# Side-chain swaps in a minibinder against a type-4 uracil-DNA glycosylase

The target is a bacterial type-4 uracil-DNA glycosylase, a repair enzyme that removes uracil from DNA.

Target sequence: MSALLPGIPPAPQTQAEPFATPELSPEEKASALALLNEKYVIGCQKCPLAGTRRNTVFGEGDPNARLMFVGEGPGFTEDQTGRPFVGRAGQKLDEMIRAMGYARELVYICNVVKCRAFIVAGGKDRPPSPDEVSACMPYLERQIEIVRPRVMVTLGLSASLNLLGVKESMSRLRGNWRMWRGIPVMPTFHPSYILRNYTTETRRAVWDDLKQAKARLETPSPG

The site is mostly helical and spans two stretches, Arg88 to Gly101 and Ile194 to Glu218. It mixes charged side chains with nonpolar ones such as Met96, Ala99 and Trp207. The binder is a 93-residue miniprotein that meets it mainly through its third and fourth helices and its C-terminal tail.

Starting binder: EMTLREMLEELIRRFRFSREDERELRRMFEEIMRFVERSGGRFTPREREELRRMLFALADRLNAAARRRGRPSRENEELLGEFMFQMIFGLLP

Here is the predicted structure of the unmutated complex.
Amino acid sequence: MSALLPGIPPAPQTQAEPFATPELSPEEKASALALLNEKYVIGCQKCPLAGTRRNTVFGEGDPNARLMFVGEGPGFTEDQTGRPFVGRAGQKLDEMIRAMGYARELVYICNVVKCRAFIVAGGKDRPPSPDEVSACMPYLERQIEIVRPRVMVTLGLSASLNLLGVKESMSRLRGNWRMWRGIPVMPTFHPSYILRNYTTETRRAVWDDLKQAKARLETPSPG
Amino acid sequence: EMTLREMLEELIRRFRFSREDERELRRMFEEIMRFVERSGGRFTPREREELRRMLFALADRLNAAARRRGRPSRENEELLGEFMFQMIFGLLP
Repeated sequence: MSALLPGIPPAPQTQAEPFATPELSPEEKASALALLNEKYVIGCQKCPLAGTRRNTVFGEGDPNARLMFVGEGPGFTEDQTGRPFVGRAGQKLDEMIRAMGYARELVYICNVVKCRAFIVAGGKDRPPSPDEVSACMPYLERQIEIVRPRVMVTLGLSASLNLLGVKESMSRLRGNWRMWRGIPVMPTFHPSYILRNYTTETRRAVWDDLKQAKARLETPSPG
Repeated sequence: EMTLREMLEELIRRFRFSREDERELRRMFEEIMRFVERSGGRFTPREREELRRMLFALADRLNAAARRRGRPSRENEELLGEFMFQMIFGLLP
């Protein structure tokens, strides 16, 4: 049963739902992600996007990452290569990660849906439909369960609404901590929004969000 | 209010980097600033990619140097973050 069904205004479900399974050892996480991808995602036929994608885009990064980024879904370049966030928006994400003081290889990057959603006539990207998200979300939930990041950052409205199960504007979501199964989530603008709205205000807003995520990552346990 | 150069010098002062790290950080920074000046702040796609590579190299070196000095104070970490933001988001359109 999906707690993300539209039209039901739940309390934020992620604030009180710990994972039922113990965290895998660091060595087991890489194998578990590879198995999920190889067995379930690469050949997936669970929604109509299977008929138009060139490649699935599972995610990549450190299986033991403390920081995870979650976007909406693959664009054109990602569909061509099978890698997340490698087009123009992906280059901006790399810049965001570096400004935080991290390397791309030390974080985990993935999307709510693993296949490109686009309008075949004209080739224009579109948001994934609720049915496409519903079919694909279990893969994201399993990825988060395996990786167990200390902090997640959702990139853009679609990713934020779909993961958190809420209906709010980006202006109300951005910059405000949410929880998903005990993991803090910081919603921020999608990198493509920065590219289209290249202003000091937009860049500062994104930086303020990322700075909060960085601070939370680097807060030690009281000791 | 601080210029990028002033921020770098303050970081060097606060973190007390090794002499080698000081020299390399200043050298890399000056190379970046000359590149930006030469281009007038407007970049072809190839020039933008070159600037991005130079900025990432500086970031990598600065972060490594900072890690060698142990855990920074909150104030020093904030200055480091602000410098990185201004360098990367401020110089790369």

All structures and binding outcomes here are predictions from modeled interfaces, not measurements. Each step applies one or more swaps to the incumbent, the best design so far, and is judged against it.

## 1. Positions 56 and 85

After swapping phenylalanine 56 to leucine and phenylalanine 85 to isoleucine, the interface is predicted to be far less stable. In the starting binder, Phe56 on helix 3 lies against the target's Asp94, Glu95 and Arg98, while Phe85 on helix 4 rests on its Arg203, Arg204 and Trp207. The variant has no reliable pose, so its contacts cannot be read. Losing both rings may leave too little nonpolar surface, but this step cannot separate the swaps. Neither is kept.

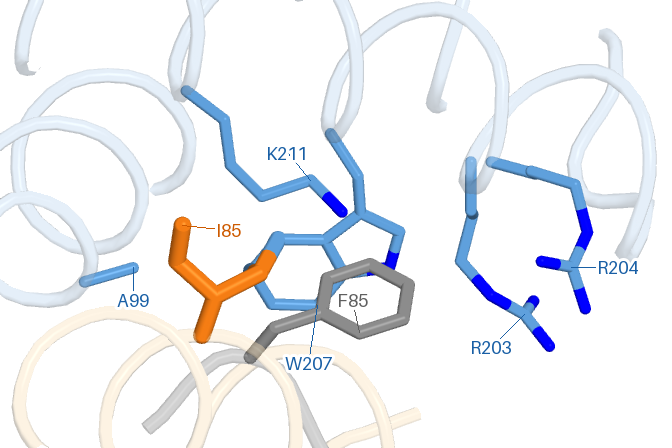
Phenylalanine 85 to isoleucine near target Arg203, Arg204 and Trp207, with the old side chain gray, the new one orange and target residues blue. The close-ups each come from a single predicted structure, whose polar contacts are dashed; the text counts only contacts that most of the models share.

## 2. Positions 60 and 93

Changing aspartate 60 to glutamate and proline 93 to tryptophan renders the modeled binder much less sticky toward the target. On helix 3, Glu60 keeps the salt bridge to target Arg98 but approaches the like-charged Glu105. At the binder's tip, Trp93 trades proline's contact with target Tyr198 for a broad patch including Lys92, Glu95, Met96 and Arg203.

Meanwhile, binder Glu82 and Phe85 lose target Arg204, and binder Phe89 loses Met96. The new contacts may come at the cost of seating helix 4 properly. The starting design remains the incumbent.

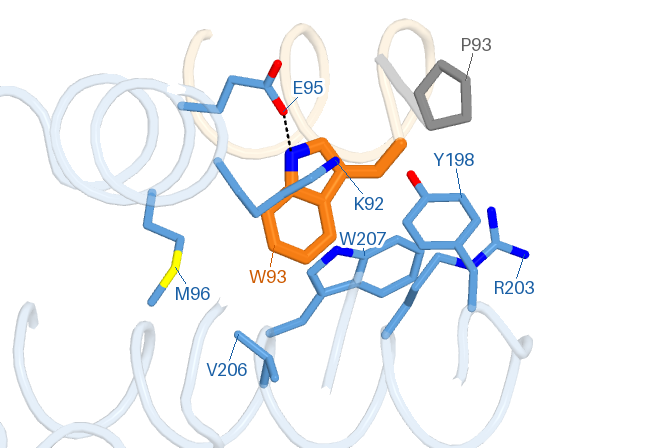
Proline 93 to tryptophan among target Lys92, Glu95, Met96, Tyr198 and Arg203, with the old binder laid onto the new pose.

## 3. Position 85

Consider phenylalanine 85 to histidine. Relative to the incumbent, predicted affinity falls sharply. The binder again lacks a dependable pose, this time after a single swap. Histidine is smaller and more polar than phenylalanine and probably covers target Trp207 and the neighboring arginine stems poorly. The swap is dropped.

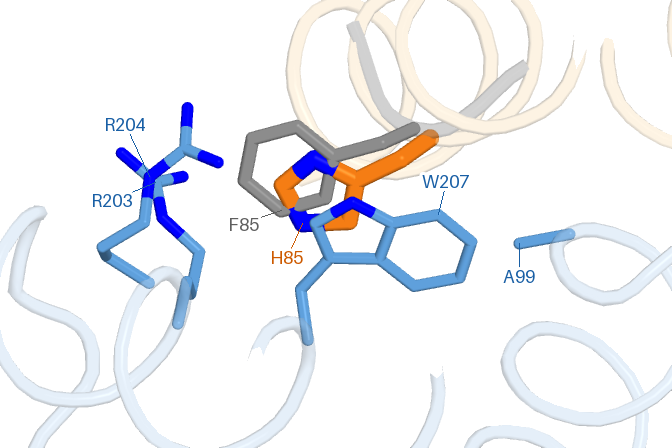
Phenylalanine 85 to histidine beside target Ala99, Arg203, Arg204 and Trp207.

## 4. Position 56

With phenylalanine 56 to leucine alone, the modeled interface is plausibly more stable. Leu56 still touches target Glu95 and Arg98 but leaves Asp94, and binder Ile88 loses Arg98. In exchange, binder Arg52, Asn63 and Arg67 gain hydrogen bonds to the target backbone at Gln91, Arg98 and Gly101, respectively.

The smaller side chain may let helix 3 settle differently in this design. The result also points to Ile85 as the likely liability in step 1. The Leu56 variant becomes the incumbent.

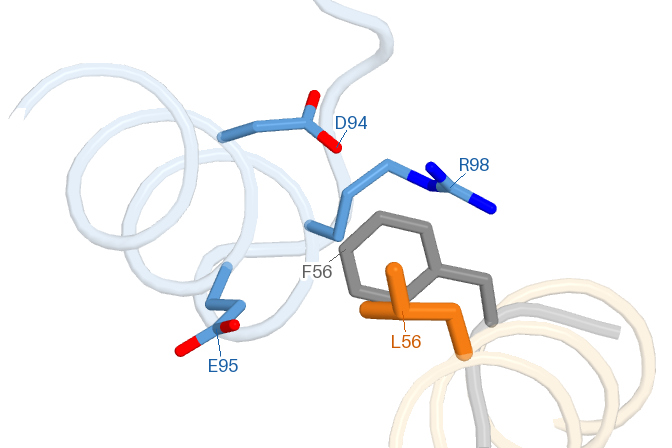
Phenylalanine 56 to leucine against target Asp94, Glu95 and Arg98.

## 5. Positions 84 and 85

Together, methionine 84 to arginine and phenylalanine 85 to tryptophan make the binder stickier in the prediction. On helix 4, Met84 only grazes target Ala99, whereas Arg84 lies along Ala99 and Gly101 and hydrogen-bonds to the backbone of Ala99 and Met100. Carbonyls at the end of a helix suit arginine's donor groups, although the target's positive Lys214 is close.

Trp85 gives up target Arg204, keeps Arg203 and Trp207, and reaches Met96, Ala99, Val206 and Leu210, a nonpolar pocket suited to a large ring. Binder Glu82 gains a hydrogen bond to Trp207, while binder Asn63 loses its hold on the target. The gain cannot be assigned to either swap alone, and both are carried forward.

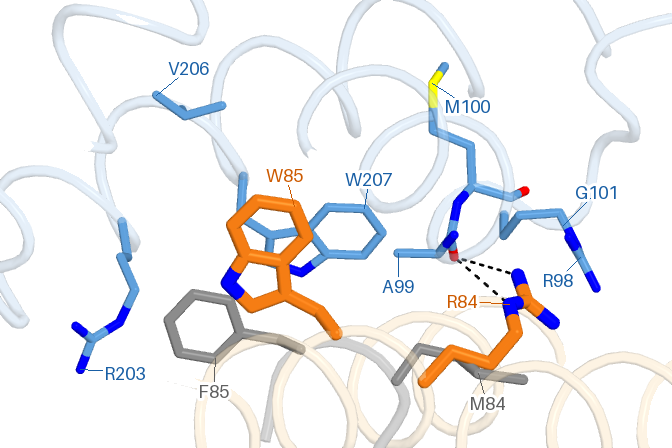
Methionine 84 to arginine and phenylalanine 85 to tryptophan near target Ala99, Met100, Gly101, Val206 and Trp207.

## 6. Position 56

Reverting leucine 56 to phenylalanine neither raises nor lowers predicted affinity appreciably. The ring adds contact with target Glu95, and binder Arg48 gains a salt bridge to that residue, but binder Arg52 loses Gln91 and the backbone hydrogen bond from position 56 to Arg98 disappears. These changes may offset each other. Leucine's earlier advantage seems to depend on the surrounding design, and the incumbent stays.

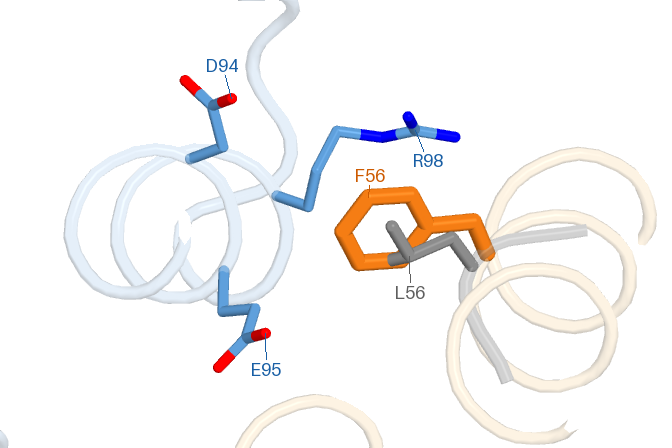
Leucine 56 to phenylalanine beside target Asp94, Glu95 and Arg98.

## 7. Positions 56 and 84

The interface after leucine 56 to phenylalanine and arginine 84 to lysine is computed to be far less stable. Lys84 keeps the positive charge but only brushes target Ala99 and Gly101, without arginine's backbone hydrogen bonds. A new salt bridge from binder Glu78 to target Lys211 does not make up for it. Since Phe56 alone is neutral, the loss probably comes from position 84, where the guanidinium group appears to matter more than charge. Both swaps are discarded.

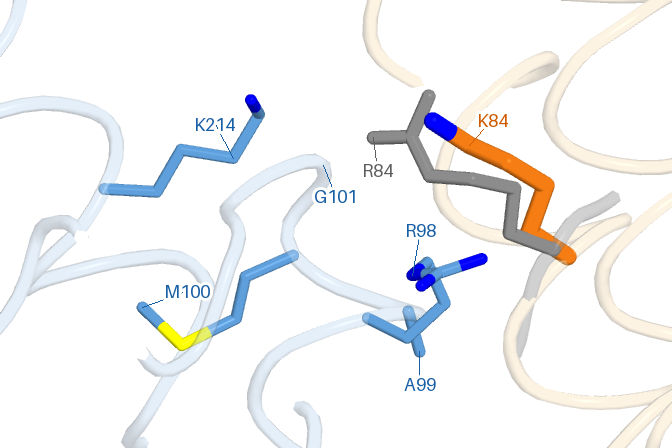
Arginine 84 to lysine near target Ala99, Met100, Gly101 and Lys214.

## 8. Position 89

Swapping phenylalanine 89 to methionine yields a binder expected to stick more tightly. Near the end of helix 4, Met89 retains contact with target Lys92, Glu95 and Met96 and the backbone hydrogen bond to Tyr198. It gives up Arg203 and the ring's packing against Tyr198, and reaches Ile194.

Binder Trp85 now hydrogen-bonds to the target's Arg203 backbone, Gly90 replaces Leu92 in bonding to Tyr198, and Arg48 pairs with Glu95, although Arg52 loses Gln91. A flexible, unbranched side chain may fit more easily beside the bulky Trp85. This variant becomes the incumbent.

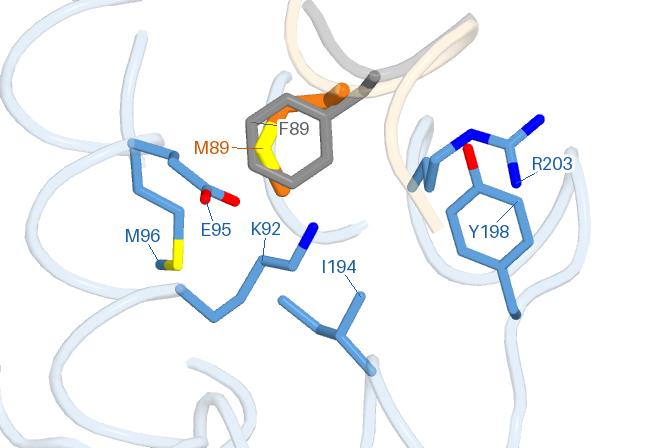
Phenylalanine 89 to methionine among target Lys92, Glu95, Met96, Ile194, Tyr198 and Arg203.

## 9. Position 91

Take leucine 91 to tyrosine. Predicted affinity is essentially unchanged. At the end of helix 4, either side chain only skims target Tyr198, so the ring and hydroxyl apparently have little to engage. Leu91 stays.

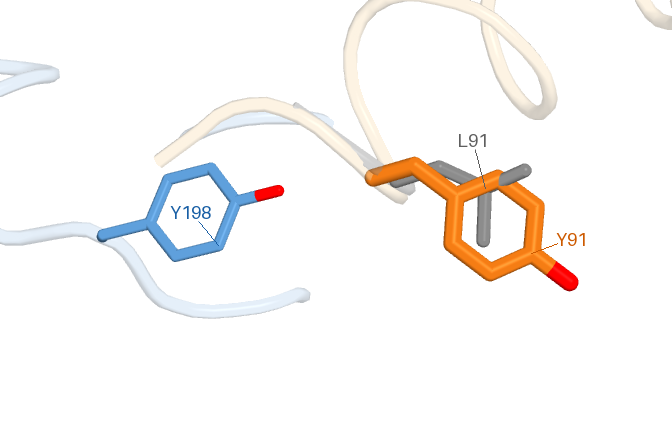
Leucine 91 to tyrosine near target Tyr198.

## 10. Position 56

With Met89 in place, leucine 56 to phenylalanine leaves the modeled interface about as stable as before. Phe56 adds contact with target Glu95 and a backbone hydrogen bond to Arg98, and binder Ile88 regains Arg98. The extra contacts bring no clear benefit, which suggests that this position now tolerates either nonpolar residue. The incumbent keeps Leu56.

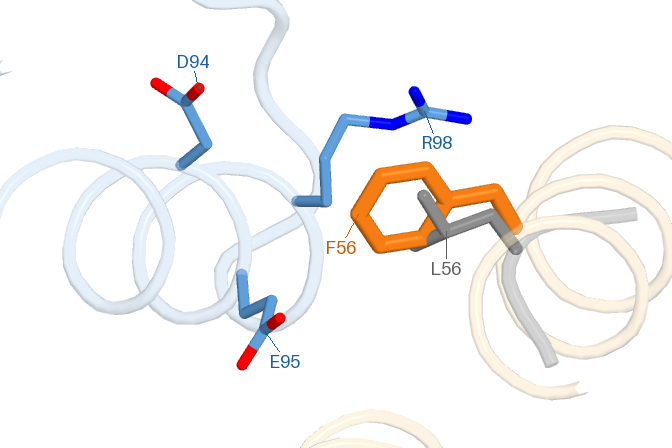
Leucine 56 to phenylalanine alongside target Asp94, Glu95 and Arg98.

## 11. Positions 60 and 93

Changing aspartate 60 to glutamine and proline 93 to tryptophan makes the binder far less sticky in the model. Neutral Gln60 cannot form the salt bridge and hardly reaches target Arg98. Trp93 simply lies against target Tyr198, as proline does, while binder Met89 loses Glu95 and Ile194.

The lost charge pair is a plausible cause, but step 2 keeps that pair and also fares badly. Both variants carry Trp93 and replace Asp60, so the effects remain entangled. Neither swap is kept.

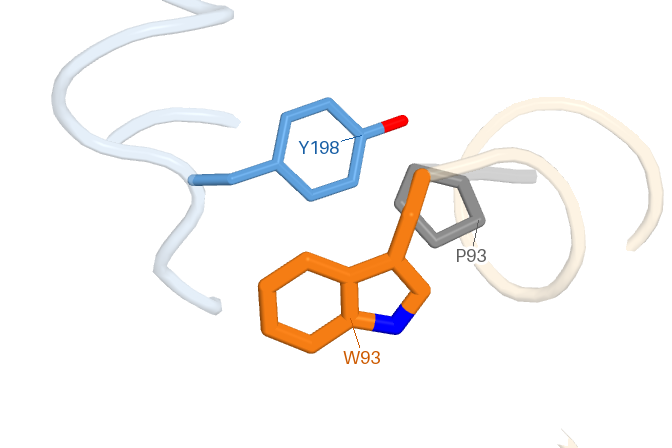
Proline 93 to tryptophan next to target Tyr198.

## 12. Position 92

For leucine 92 to phenylalanine, predicted affinity is lower than the incumbent's. In the binder's tail, Leu92 touches target Glu95 and makes a backbone hydrogen bond to target Lys92. Phe92 loses both and bonds through its backbone to Tyr198. Binder Arg48 also loses its salt bridge to Glu95, and Met89 loses Ile194. The larger side chain may push the tail into a less favorable position, and Leu92 is retained.

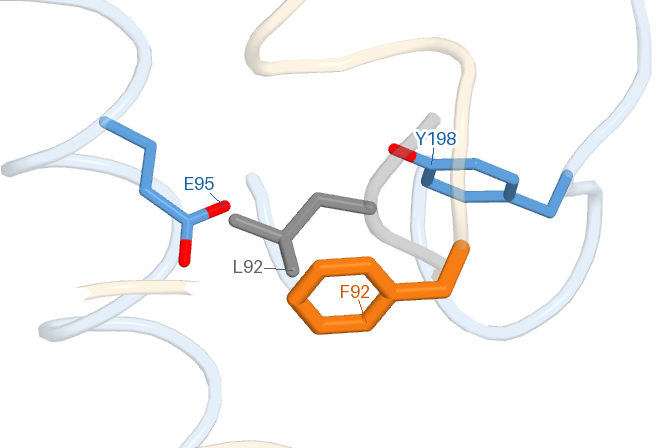
Leucine 92 to phenylalanine near target Glu95 and Tyr198.

## 13. Position 77

After glutamate 77 to leucine, the predicted interface is plausibly as stable as before. Glu77, early in helix 4, forms a salt bridge with target Lys214 but also sits near the negative Glu218. Leu77 makes no lasting contact, so the lost attraction and the relieved repulsion may cancel. The incumbent is unchanged.

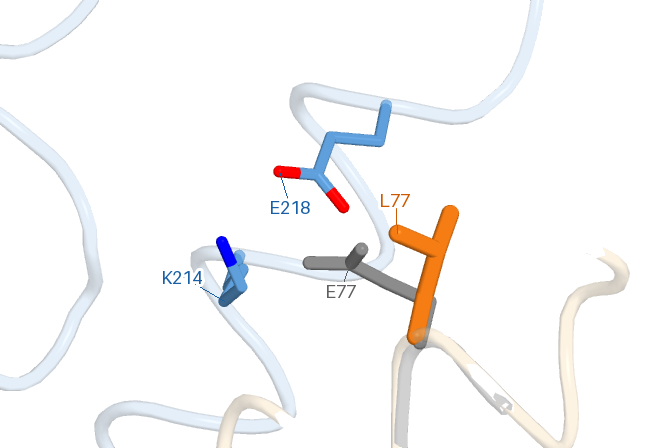
Glutamate 77 to leucine near target Lys214 and Glu218.

## 14. Positions 84 and 92

Arginine 84 to glutamine with leucine 92 to phenylalanine leaves the binder much less sticky by prediction. Gln84 touches target Ala99 but loses Gly101 and the backbone hydrogen bonds, while Phe92 rearranges the tail's contacts much as before. The drop exceeds that of Phe92 alone, which implicates the shorter glutamine and agrees with the lysine result. Both swaps are dropped.

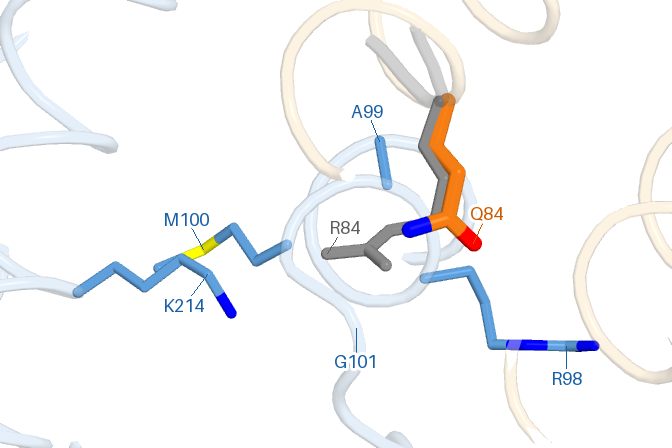
Arginine 84 to glutamine beside target Ala99, Met100, Gly101 and Lys214.

## 15. Position 31

Consider glutamate 31 to arginine. Computed affinity stays about level. The position lies on helix 2, and neither side chain makes sustained contact with the target, which probably explains why reversing the charge matters so little. Glu31 remains.

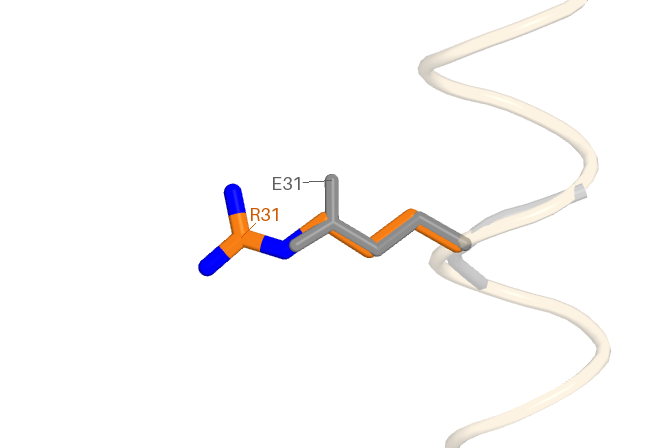
Glutamate 31 to arginine, with no target residue close enough to be drawn.

## 16. Position 92

The modeled interface is less stable after leucine 92 to arginine. Arg92 leaves target Lys92 and Glu95, lies against Tyr198 and hydrogen-bonds to its backbone, which brings it near the like-charged Arg203. Binder Arg48 loses its salt bridge and Trp85 its hydrogen bond, despite gains at binder Glu78, Ile88 and Pro93. As with phenylalanine, a large side chain seems to displace the tail, here with possible repulsion added. The swap is not kept.

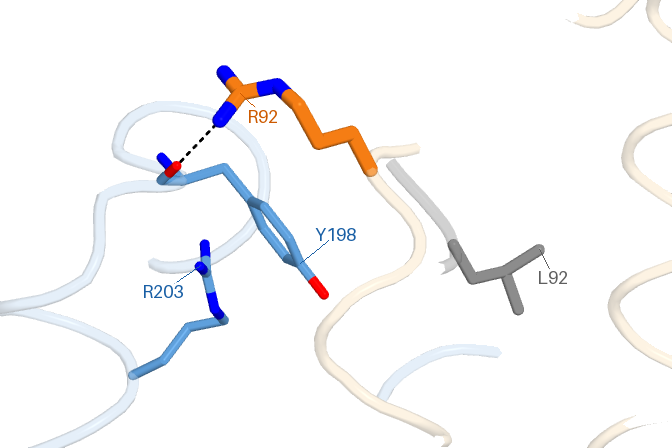
Leucine 92 to arginine near target Tyr198 and Arg203, with the old binder laid onto the new pose.

## 17. Position 92

Trimming leucine 92 to alanine makes the binder no more or less sticky in the prediction. Ala92 loses contact with target Glu95, and binder Met89 and Gly90 shed some contacts too. Unlike phenylalanine and arginine, however, it preserves the backbone hydrogen bond to target Lys92 and the salt bridge of binder Arg48. The path of the tail therefore seems more important than leucine's own packing. The incumbent stands.

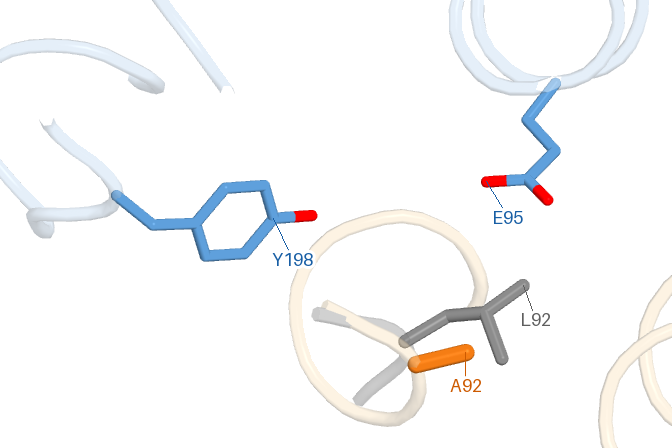
Leucine 92 to alanine near target Glu95 and Tyr198.

## The final design

The best design overall is the one from step 8, carrying Leu56, Arg84, Trp85 and Met89. It has a confidently modeled interface and is predicted to bind far better than the starting design.

Final binder: EMTLREMLEELIRRFRFSREDERELRRMFEEIMRFVERSGGRFTPREREELRRMLLALADRLNAAARRRGRPSRENEELLGEFRWQMIMGLLP

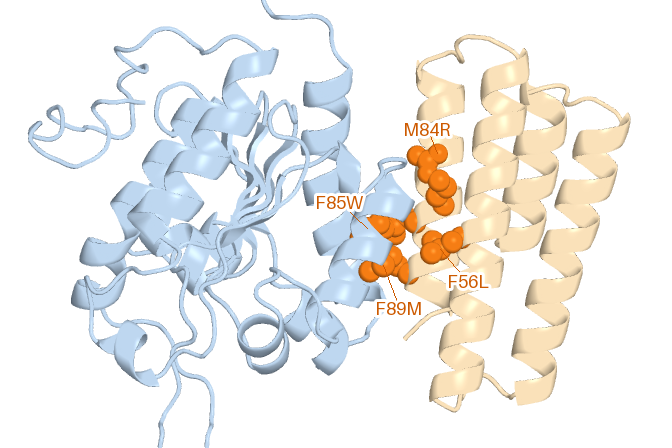
The final complex, with the target pale blue, the binder pale orange and side chains that differ from the start as orange spheres.

## What the target wants from a binder

The predictions favor an interface centered on binder helix 4. Position 85 calls for a large, mostly nonpolar aromatic side chain, with tryptophan filling the pocket formed by target Met96, Ala99, Val206, Trp207 and Leu210. Position 84 favors arginine, which bonds to the target backbone at Ala99 and Met100. At position 89, flexible methionine is preferred to phenylalanine when Trp85 is present.

Around this core, the favored design pairs binder Arg48 and Arg52 with target Glu95, Asp60 with Arg98, and Glu82 with Arg204, though none of these pairs is tested in isolation. Position 56 accepts leucine or phenylalanine in the final design, position 92 accepts leucine or alanine, and the swaps tried at 31, 77 and 91 make little difference.

The predictions argue against histidine or isoleucine at 85, lysine or glutamine at 84, and phenylalanine or arginine at 92. They also disfavor tryptophan at 93 combined with glutamate or glutamine at 60.